Antibody mutations at a lysine-bearing site on an RNA-binding protein

A lysine on one strand of the target, an RNA-binding protein, puts a positive charge beside the loops and short helix where an antibody Fv is modelled to sit. All structures and outcomes here are computed, not measured, with each effect coming from a comparison of predicted interfaces.

Target, possibly a single domain of the protein: MNQKLKTKATITCPKCNFKKEEKMPTDACQHFYKCTSCGEVLKPKDGECCVFCSYADSKCPPKQFESKETV

Starting Fv: VH: QVQLVQSGAEVKKPGASVKVSCKASGYNITYSLIHWVRQAPGQGLEWMGEIYVPYGVTNYNEKFNTRVTMTRDTSTSTVYMELSSLRSEDTAVYYCVLINYVGGDWLLDYWGQGTTVTVSS VL: DIQLTQSPSFLSASVGDRVTITCSASTSVSDVEWYQQKPGKAPKLLIYTGSILHSGVPSRFSGSGSGTEFTLTISSLQPEDFATYYCHQDDDDPYTFGQGTKLEIK

Predicted structure:
Amino acid sequence: MNQKLKTKATITCPKCNFKKEEKMPTDACQHFYKCTSCGEVLKPKDGECCVFCSYADSKCPPKQFESKETV
Amino acid sequence: QVQLVQSGAEVKKPGASVKVSCKASGYNITYSLIHWVRQAPGQGLEWMGEIYVPYGVTNYNEKFNTRVTMTRDTSTSTVYMELSSLRSEDTAVYYCVLINYVGGDWLLDYWGQGTTVTVSS
Amino acid sequence: DIQLTQSPSFLSASVGDRVTITCSASTSVSDVEWYQQKPGKAPKLLIYTGSILHSGVPSRFSGSGSGTEFTLTISSLQPEDFATYYCHQDDDDPYTFGQGTKLEIK
């Protein structure tokens, strides 16, 4: 086990393409995010748990180790 | 109310190990990020590392990397920090810290009462 | 490692004084947290994200700064403010604290 938990991720707004680094909740899936550039309110794509899983470069903490490899 | 209760004070000889427990009540620790911070007498605060409880994933301060082990037991809502090969400079108060995410910021918010570890011959 | 150096290390002041504590980082950081610690107690969070007051913290506390220089200000010192103050960064591993500033009553 050598993968480090990521608690920050860069979220990309699908409307205006603005990128911002945000801290992610460690114990919850965040459902709403307001873009700090254009004001668009994001919510997860169908079947995804949180806005970070949908629009960021990292899964939220609760989901990062869910599919650990098996030998 | 969230409460972190740590195990009692310990007196150890150089070369021994110590294992400090930190039990949470009033909160489900299962999804928490827990840090360990120590403070030598009359000195400042030193971050030792963290454990993400759901998966037992750890990240250690390189200063301690070969001597520190952090573990958890989700069935008892308890995390542990073990420090081996103790030296007199390891004499300190050891705190567990529960991270509580507030307002989109990373936050050290809930601290255990501290565990005094004294290393002397 | 990012070192945080606080100035002054020790400060003597009177009730009602305006007090400023400086935290200098060895390289640029996004922001710092500020903690208050009283003897025999665990630290208590005052300021996060450089300037945001934690719940229950009096408005006489304020934080400011950017880059490598940050300040904590107490606008009118009260008897309960005599403590040791620490700045903290979580930008880069290992996370680090300043060496502390002990604030004593004059």

Heavy- and light-chain residues carry the prefixes H: and L:, and target residues carry none. Numbering is sequential along each chain. Each candidate is made from and compared with the parent, the best design so far.

At the start, that lysine, K23, forms a salt bridge with L:D90 and lies against H:Y101. L:D93 pairs with K4, while H:Y27 and H:Y31 meet D27. H:L33 and H:Y52 cover L5 and T26, and H:Y55 and H:V57 rest against the helical F65.

Candidate 1, H:Y101P + H:D105N + L:D90E, is disfavored by the calculation. In the parent, H:D105 has no stable contact, but the other mutated residues both engage K23. The candidate cannot be placed reliably, so its contacts are unknown. Exchanging an aromatic ring for proline in CDR-H3 while lengthening the CDR-L3 acid may disturb the lysine's surroundings.

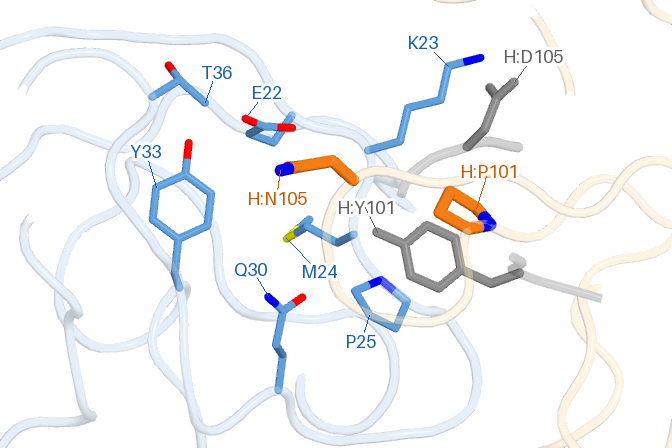
H:Y101P + H:D105N near K23, M24 and P25, with old side chains gray, new ones orange and target residues blue. Here and below, any dashes link polar atoms that lie close in one sampled model; the text counts only contacts that most of the models share.

Candidate 2, H:Y101H + H:W106N + H:L107V, is strongly favored and becomes the parent. Within CDR-H3, H:H101 lies against M24 and P25, where the tyrosine met K23. H:N106 hydrogen-bonds to the M24 backbone, whereas the tryptophan had no lasting partner. Position H:107 stays out of contact, and the L:D91 backbone gains a hydrogen bond to K8. Smaller polar side chains plausibly fit this target loop more closely, though the mutations share the credit.

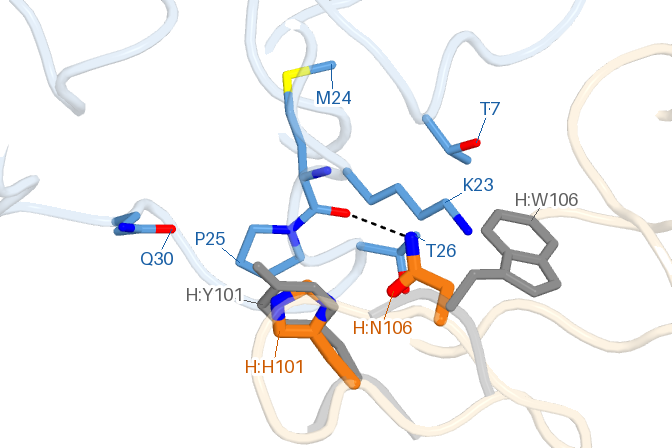
H:Y101H + H:W106N beside K23, M24, P25 and T26.

With candidate 3, H:L33I + H:Y55N + H:G104S, the calculation strongly disfavors the result. The mutations reshape the leucine over L5 and T26, remove the ring that meets F65 and hydrogen-bonds to the P62 backbone, and enlarge a glycine that grazes K23. No dependable binding arrangement emerges, and the cause cannot be assigned.

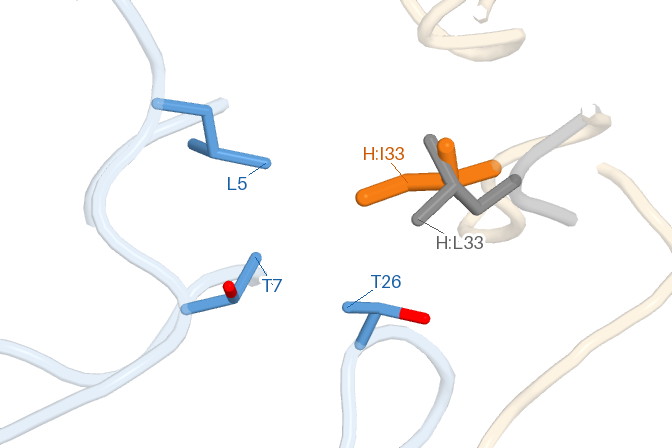
H:L33I with L5, T7 and T26.

Candidate 4 carries only L:D91W, which is favored and passes into the parent. The aspartate in CDR-L3 offered just a backbone hydrogen bond to K8. Tryptophan spreads across K8, E21 and K23, and K8 now hydrogen-bonds to L:Y95 and the L:D90 backbone. Lysine and glutamate have hydrocarbon stems beneath their charged tips, which probably explains why a broad ring suits these strands.

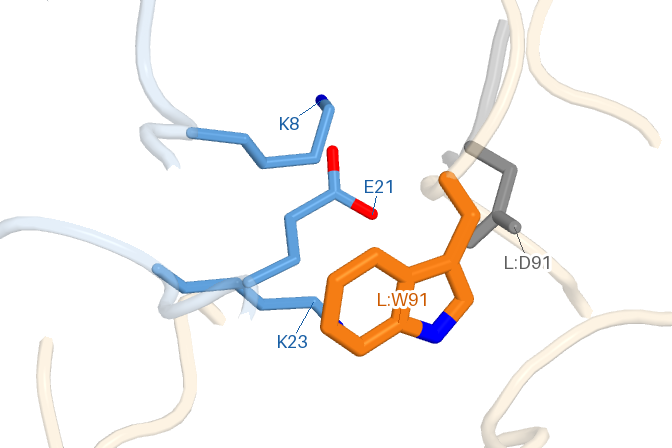
L:D91W against K8, E21 and K23.

H:D109E, candidate 5, leaves the calculated outcome essentially unchanged, and the parent stays. Neither acid makes steady contact with the target from this CDR-H3 position.

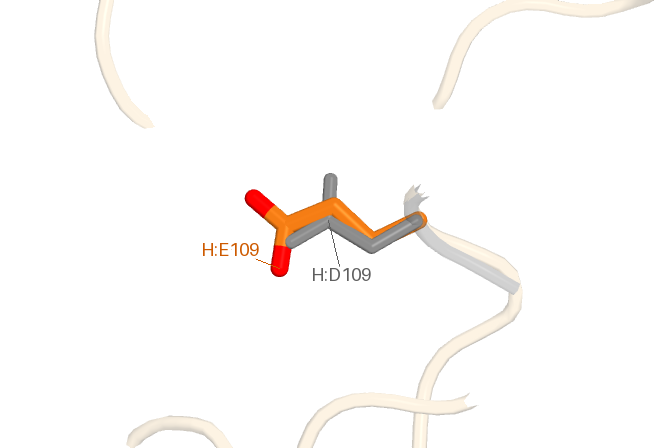
H:D109E, with no target residue near enough to draw.

Candidate 6, H:Y27H + H:L33V + L:D90E, is heavily disfavored. H:H27 gives up a faint contact with D27, and the shorter H:V33 keeps T26 but loses L5. L:E90 retains neither the K23 salt bridge nor the backbone bond to K8. The L:E33 bridge to K23 and the L:Y95 bond to K8 also disappear, despite gains by H:Y52 on the helix. Keeping an acid's charge may not be enough when its reach changes, although the lost L5 contact could matter too.

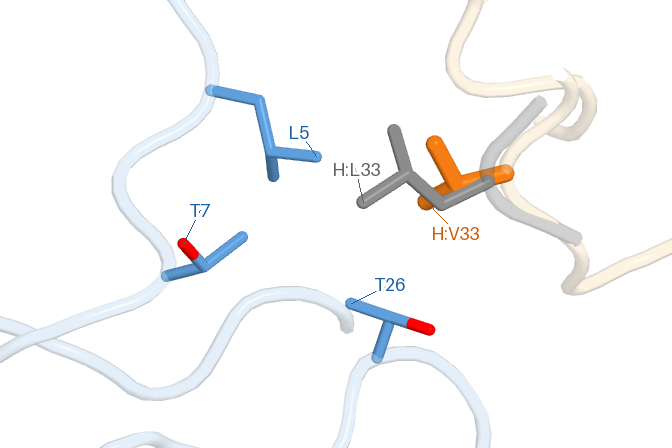
H:L33V with L5, T7 and T26.

Candidate 7 tests H:L33Y alone, and the calculation strongly disfavors it. Leucine in CDR-H1 fits against L5 and T26, but with tyrosine the complex has no trustworthy orientation. Together with the isoleucine and valine candidates, this suggests a space suited to leucine's particular size and shape.

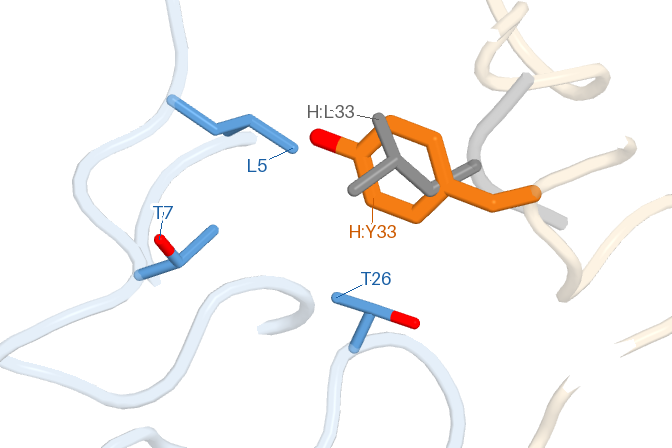
H:L33Y with L5, T7 and T26.

H:N106I, candidate 8, is also disfavored by a wide margin. Isoleucine has no polar side-chain group to replace the hydrogen bond to the M24 backbone, and it finds no steady contact. H:H101 loses M24, and H:D105 loses a salt bridge to K23. New hydrogen bonds from H:Y27 and H:N100 to D27 do not compensate. The asparagine appears to anchor CDR-H3 for its neighbors.

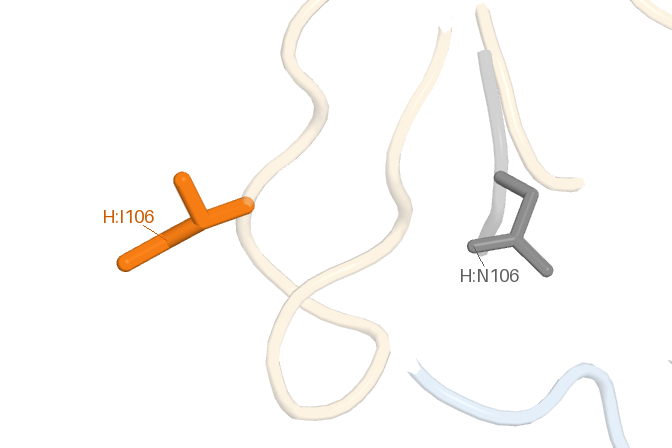
H:N106I, with the old binder laid onto the new pose and no target residue near enough to draw.

Candidate 9, H:Y27W + H:Y31W + H:D109E, is favored, and all its mutations enter the parent. In CDR-H1, H:W27 only brushes D27, as the tyrosine did, while H:W31 keeps D27 and extends to P62. H:E109 remains out of contact and was neutral alone. The larger ring meeting proline is the likeliest source of the gain, but it is not tested separately.

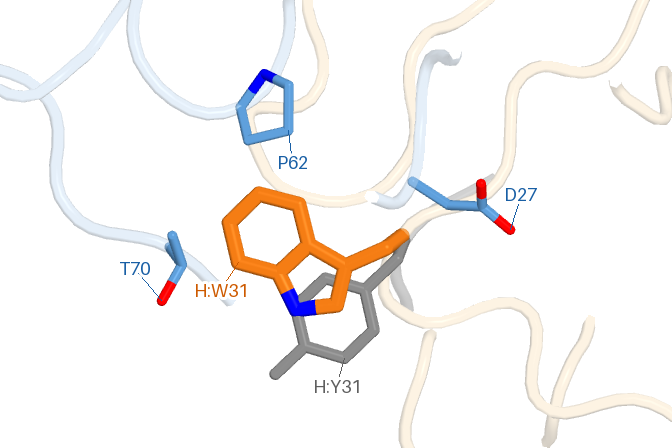
H:Y31W near D27, P62 and T70.

The calculation disfavors candidate 10, H:E50D + H:V57I + L:W91L. In CDR-H2, H:D50 loses a marginal contact with L5, and H:I57 keeps F65 while trading K4 for K68. L:L91 makes only a backbone bond to K8, which loses its bonds to L:D90 and L:Y95. This reverses what tryptophan brought, suggesting that hydrophobicity alone is insufficient at L:91, though the heavy-chain mutations may contribute.

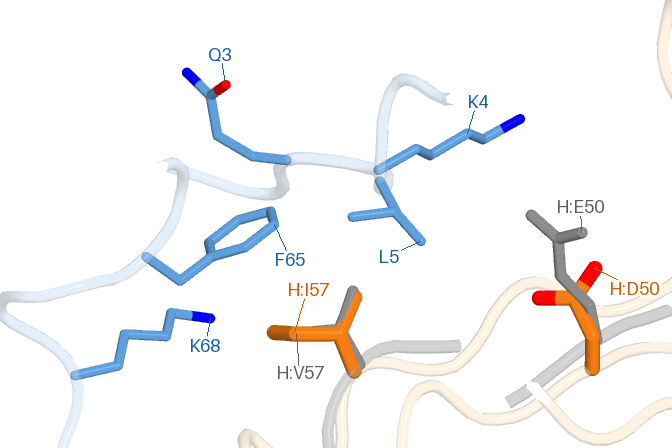
H:V57I + H:E50D near K4, L5, F65 and K68.

Candidate 11, H:P54W + H:G104L + L:W91F, is sharply disfavored. In the parent, H:P54 makes a backbone-to-backbone hydrogen bond with the terminal V71, H:G104 skims K23, and L:W91 covers K8, E21 and K23. The candidate's placement is too uncertain to show whether the added bulk in the heavy loops or the smaller light-chain ring is responsible.

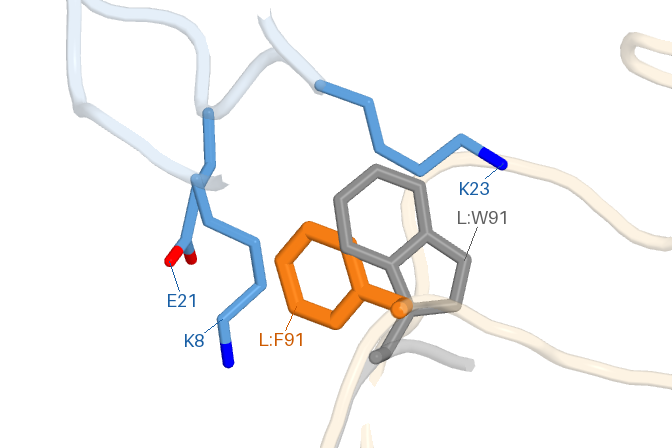
L:W91F with K8, E21 and K23.

For H:Y52H, candidate 12, the outcome is strongly disfavored. This CDR-H2 tyrosine touches L5, T26, P61 and F65 and hydrogen-bonds to the T26 backbone. Histidine keeps that bond, L5 and P61, but no longer rests against T26 or F65. H:Y55 also loses its P62 bond, and a new L:D92 salt bridge to K8 does not make up the difference. The larger ring seems necessary to span the target's loop and helix.

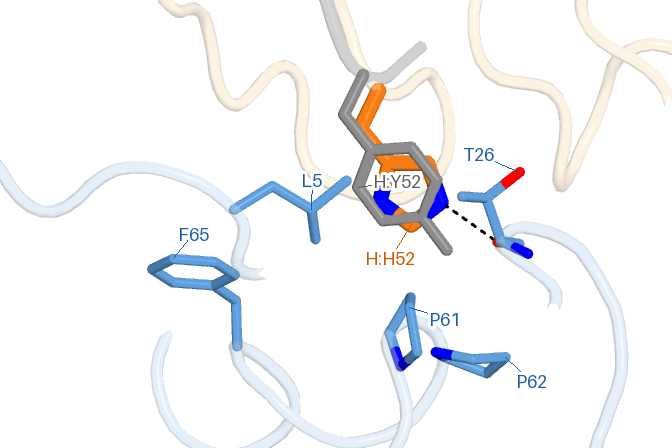
H:Y52H among L5, T26, P61, P62 and F65.

Candidate 13 reverses a charge with H:D105K and is disfavored. The CDR-H3 salt bridge to K23 dwindles to a glancing contact, and L:D31 and L:E33 lose their bridges to K23 as well. A positive side chain probably repels the target lysine and unsettles the acidic cluster around it.

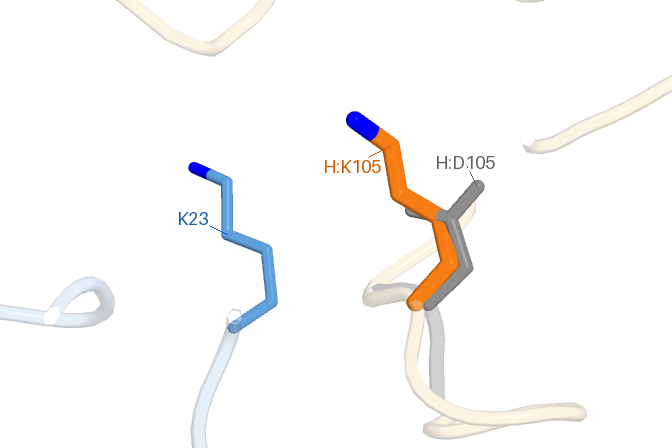
H:D105K beside K23.

Candidate 14, H:H101Y + H:N106V + L:W91D, is heavily disfavored by the calculation. H:Y101 keeps M24 and P25 and adds contact with K23, including a hydrogen bond to its backbone. However, H:V106 touches K23 in place of bonding to M24, and L:D91 keeps only a backbone bond to K8, which again loses L:D90 and L:Y95. These losses echo the single-mutation results at H:106 and L:91, so the tyrosine need not be at fault.

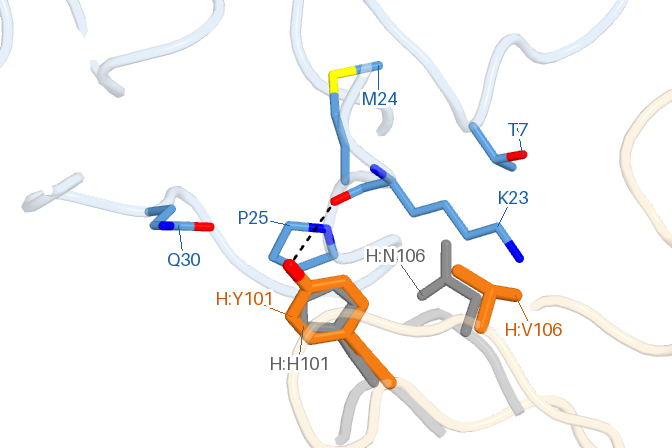
H:H101Y + H:N106V near K23, M24 and P25.

H:G104E in candidate 15 is neither favored nor disfavored, and it is not kept. Glycine at this CDR-H3 position hardly meets K23, while glutamate lies near the like-charged E22. The position apparently has room for a side chain, but the acid finds no useful partner.

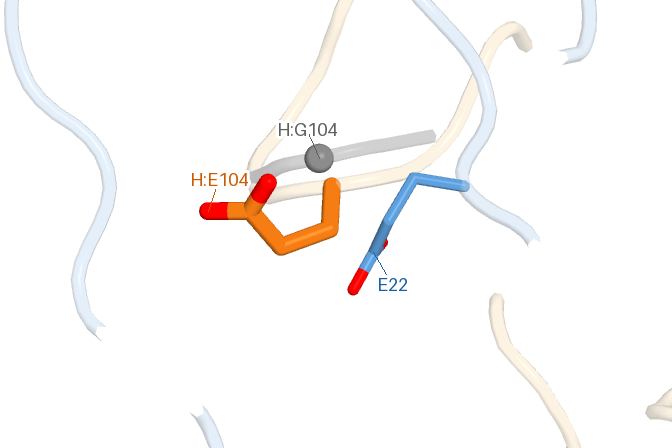
H:G104E near E22.

The calculation disfavors H:Y55Q, candidate 16. Tyrosine in CDR-H2 hydrogen-bonds to the P62 backbone and lies against F65, K68 and T70, whereas glutamine keeps only F65. A flexible amide seems unable to replace a flat ring with a well-placed hydroxyl.

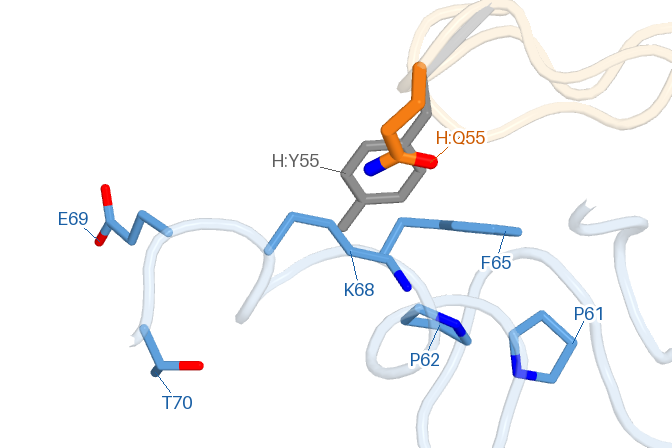
H:Y55Q near P62, F65, K68 and T70.

Candidate 17, H:P54D + H:H101N + L:D93E, is strongly disfavored. It replaces the proline whose backbone meets V71, removes the ring against M24 and P25, and lengthens the acid paired with K4. No reliable complex is predicted, so the contacts cannot explain the result.

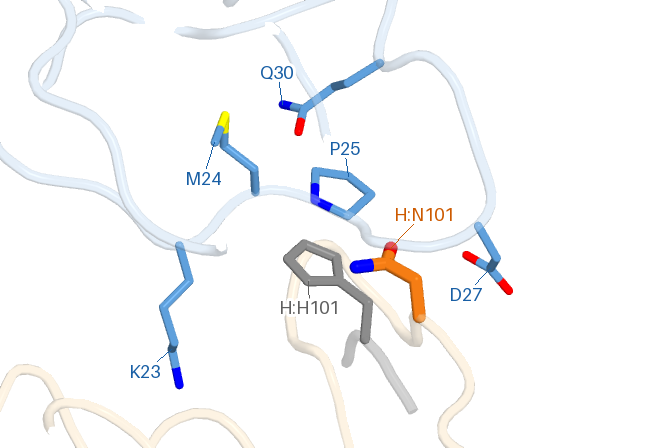
H:H101N near K23, M24 and P25.

The best design overall is candidate 9, which the calculation strongly favors over the start and whose interface is confidently predicted. It carries H:Y27W + H:Y31W + H:Y101H + H:W106N + H:L107V + H:D109E + L:D91W.

Final Fv: VH: QVQLVQSGAEVKKPGASVKVSCKASGWNITWSLIHWVRQAPGQGLEWMGEIYVPYGVTNYNEKFNTRVTMTRDTSTSTVYMELSSLRSEDTAVYYCVLINHVGGDNVLEYWGQGTTVTVSS VL: DIQLTQSPSFLSASVGDRVTITCSASTSVSDVEWYQQKPGKAPKLLIYTGSILHSGVPSRFSGSGSGTEFTLTISSLQPEDFATYYCHQDWDDPYTFGQGTKLEIK

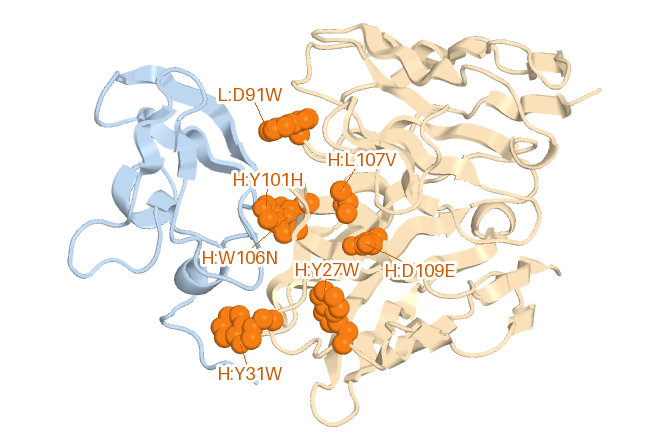
The final complex, with the target pale blue, the binder pale orange and side chains that differ from the start as orange spheres.

Against this target, the predictions favor an acidic cluster around K23, supplied by H:D105, L:D31, L:E33 and L:D90, with tryptophan at L:91 covering K8, E21 and K23. They favor asparagine at H:106 for the M24 backbone, leucine at H:33 for L5 and T26, and tyrosines at H:52 and H:55 along the P61, P62 and F65 face. H:H101 against M24 and P25, H:W31 against D27 and P62, and L:D93 opposite K4 belong to the favored design but are never varied alone.

The predictions argue against a positive charge at H:105, an aliphatic side chain at H:106, tyrosine at H:33, and smaller residues at H:52, H:55 or L:91. Lengthening L:D90 appears only in disfavored combinations, so that warning is less certain. Glutamate at H:104 or H:109 makes little predicted difference.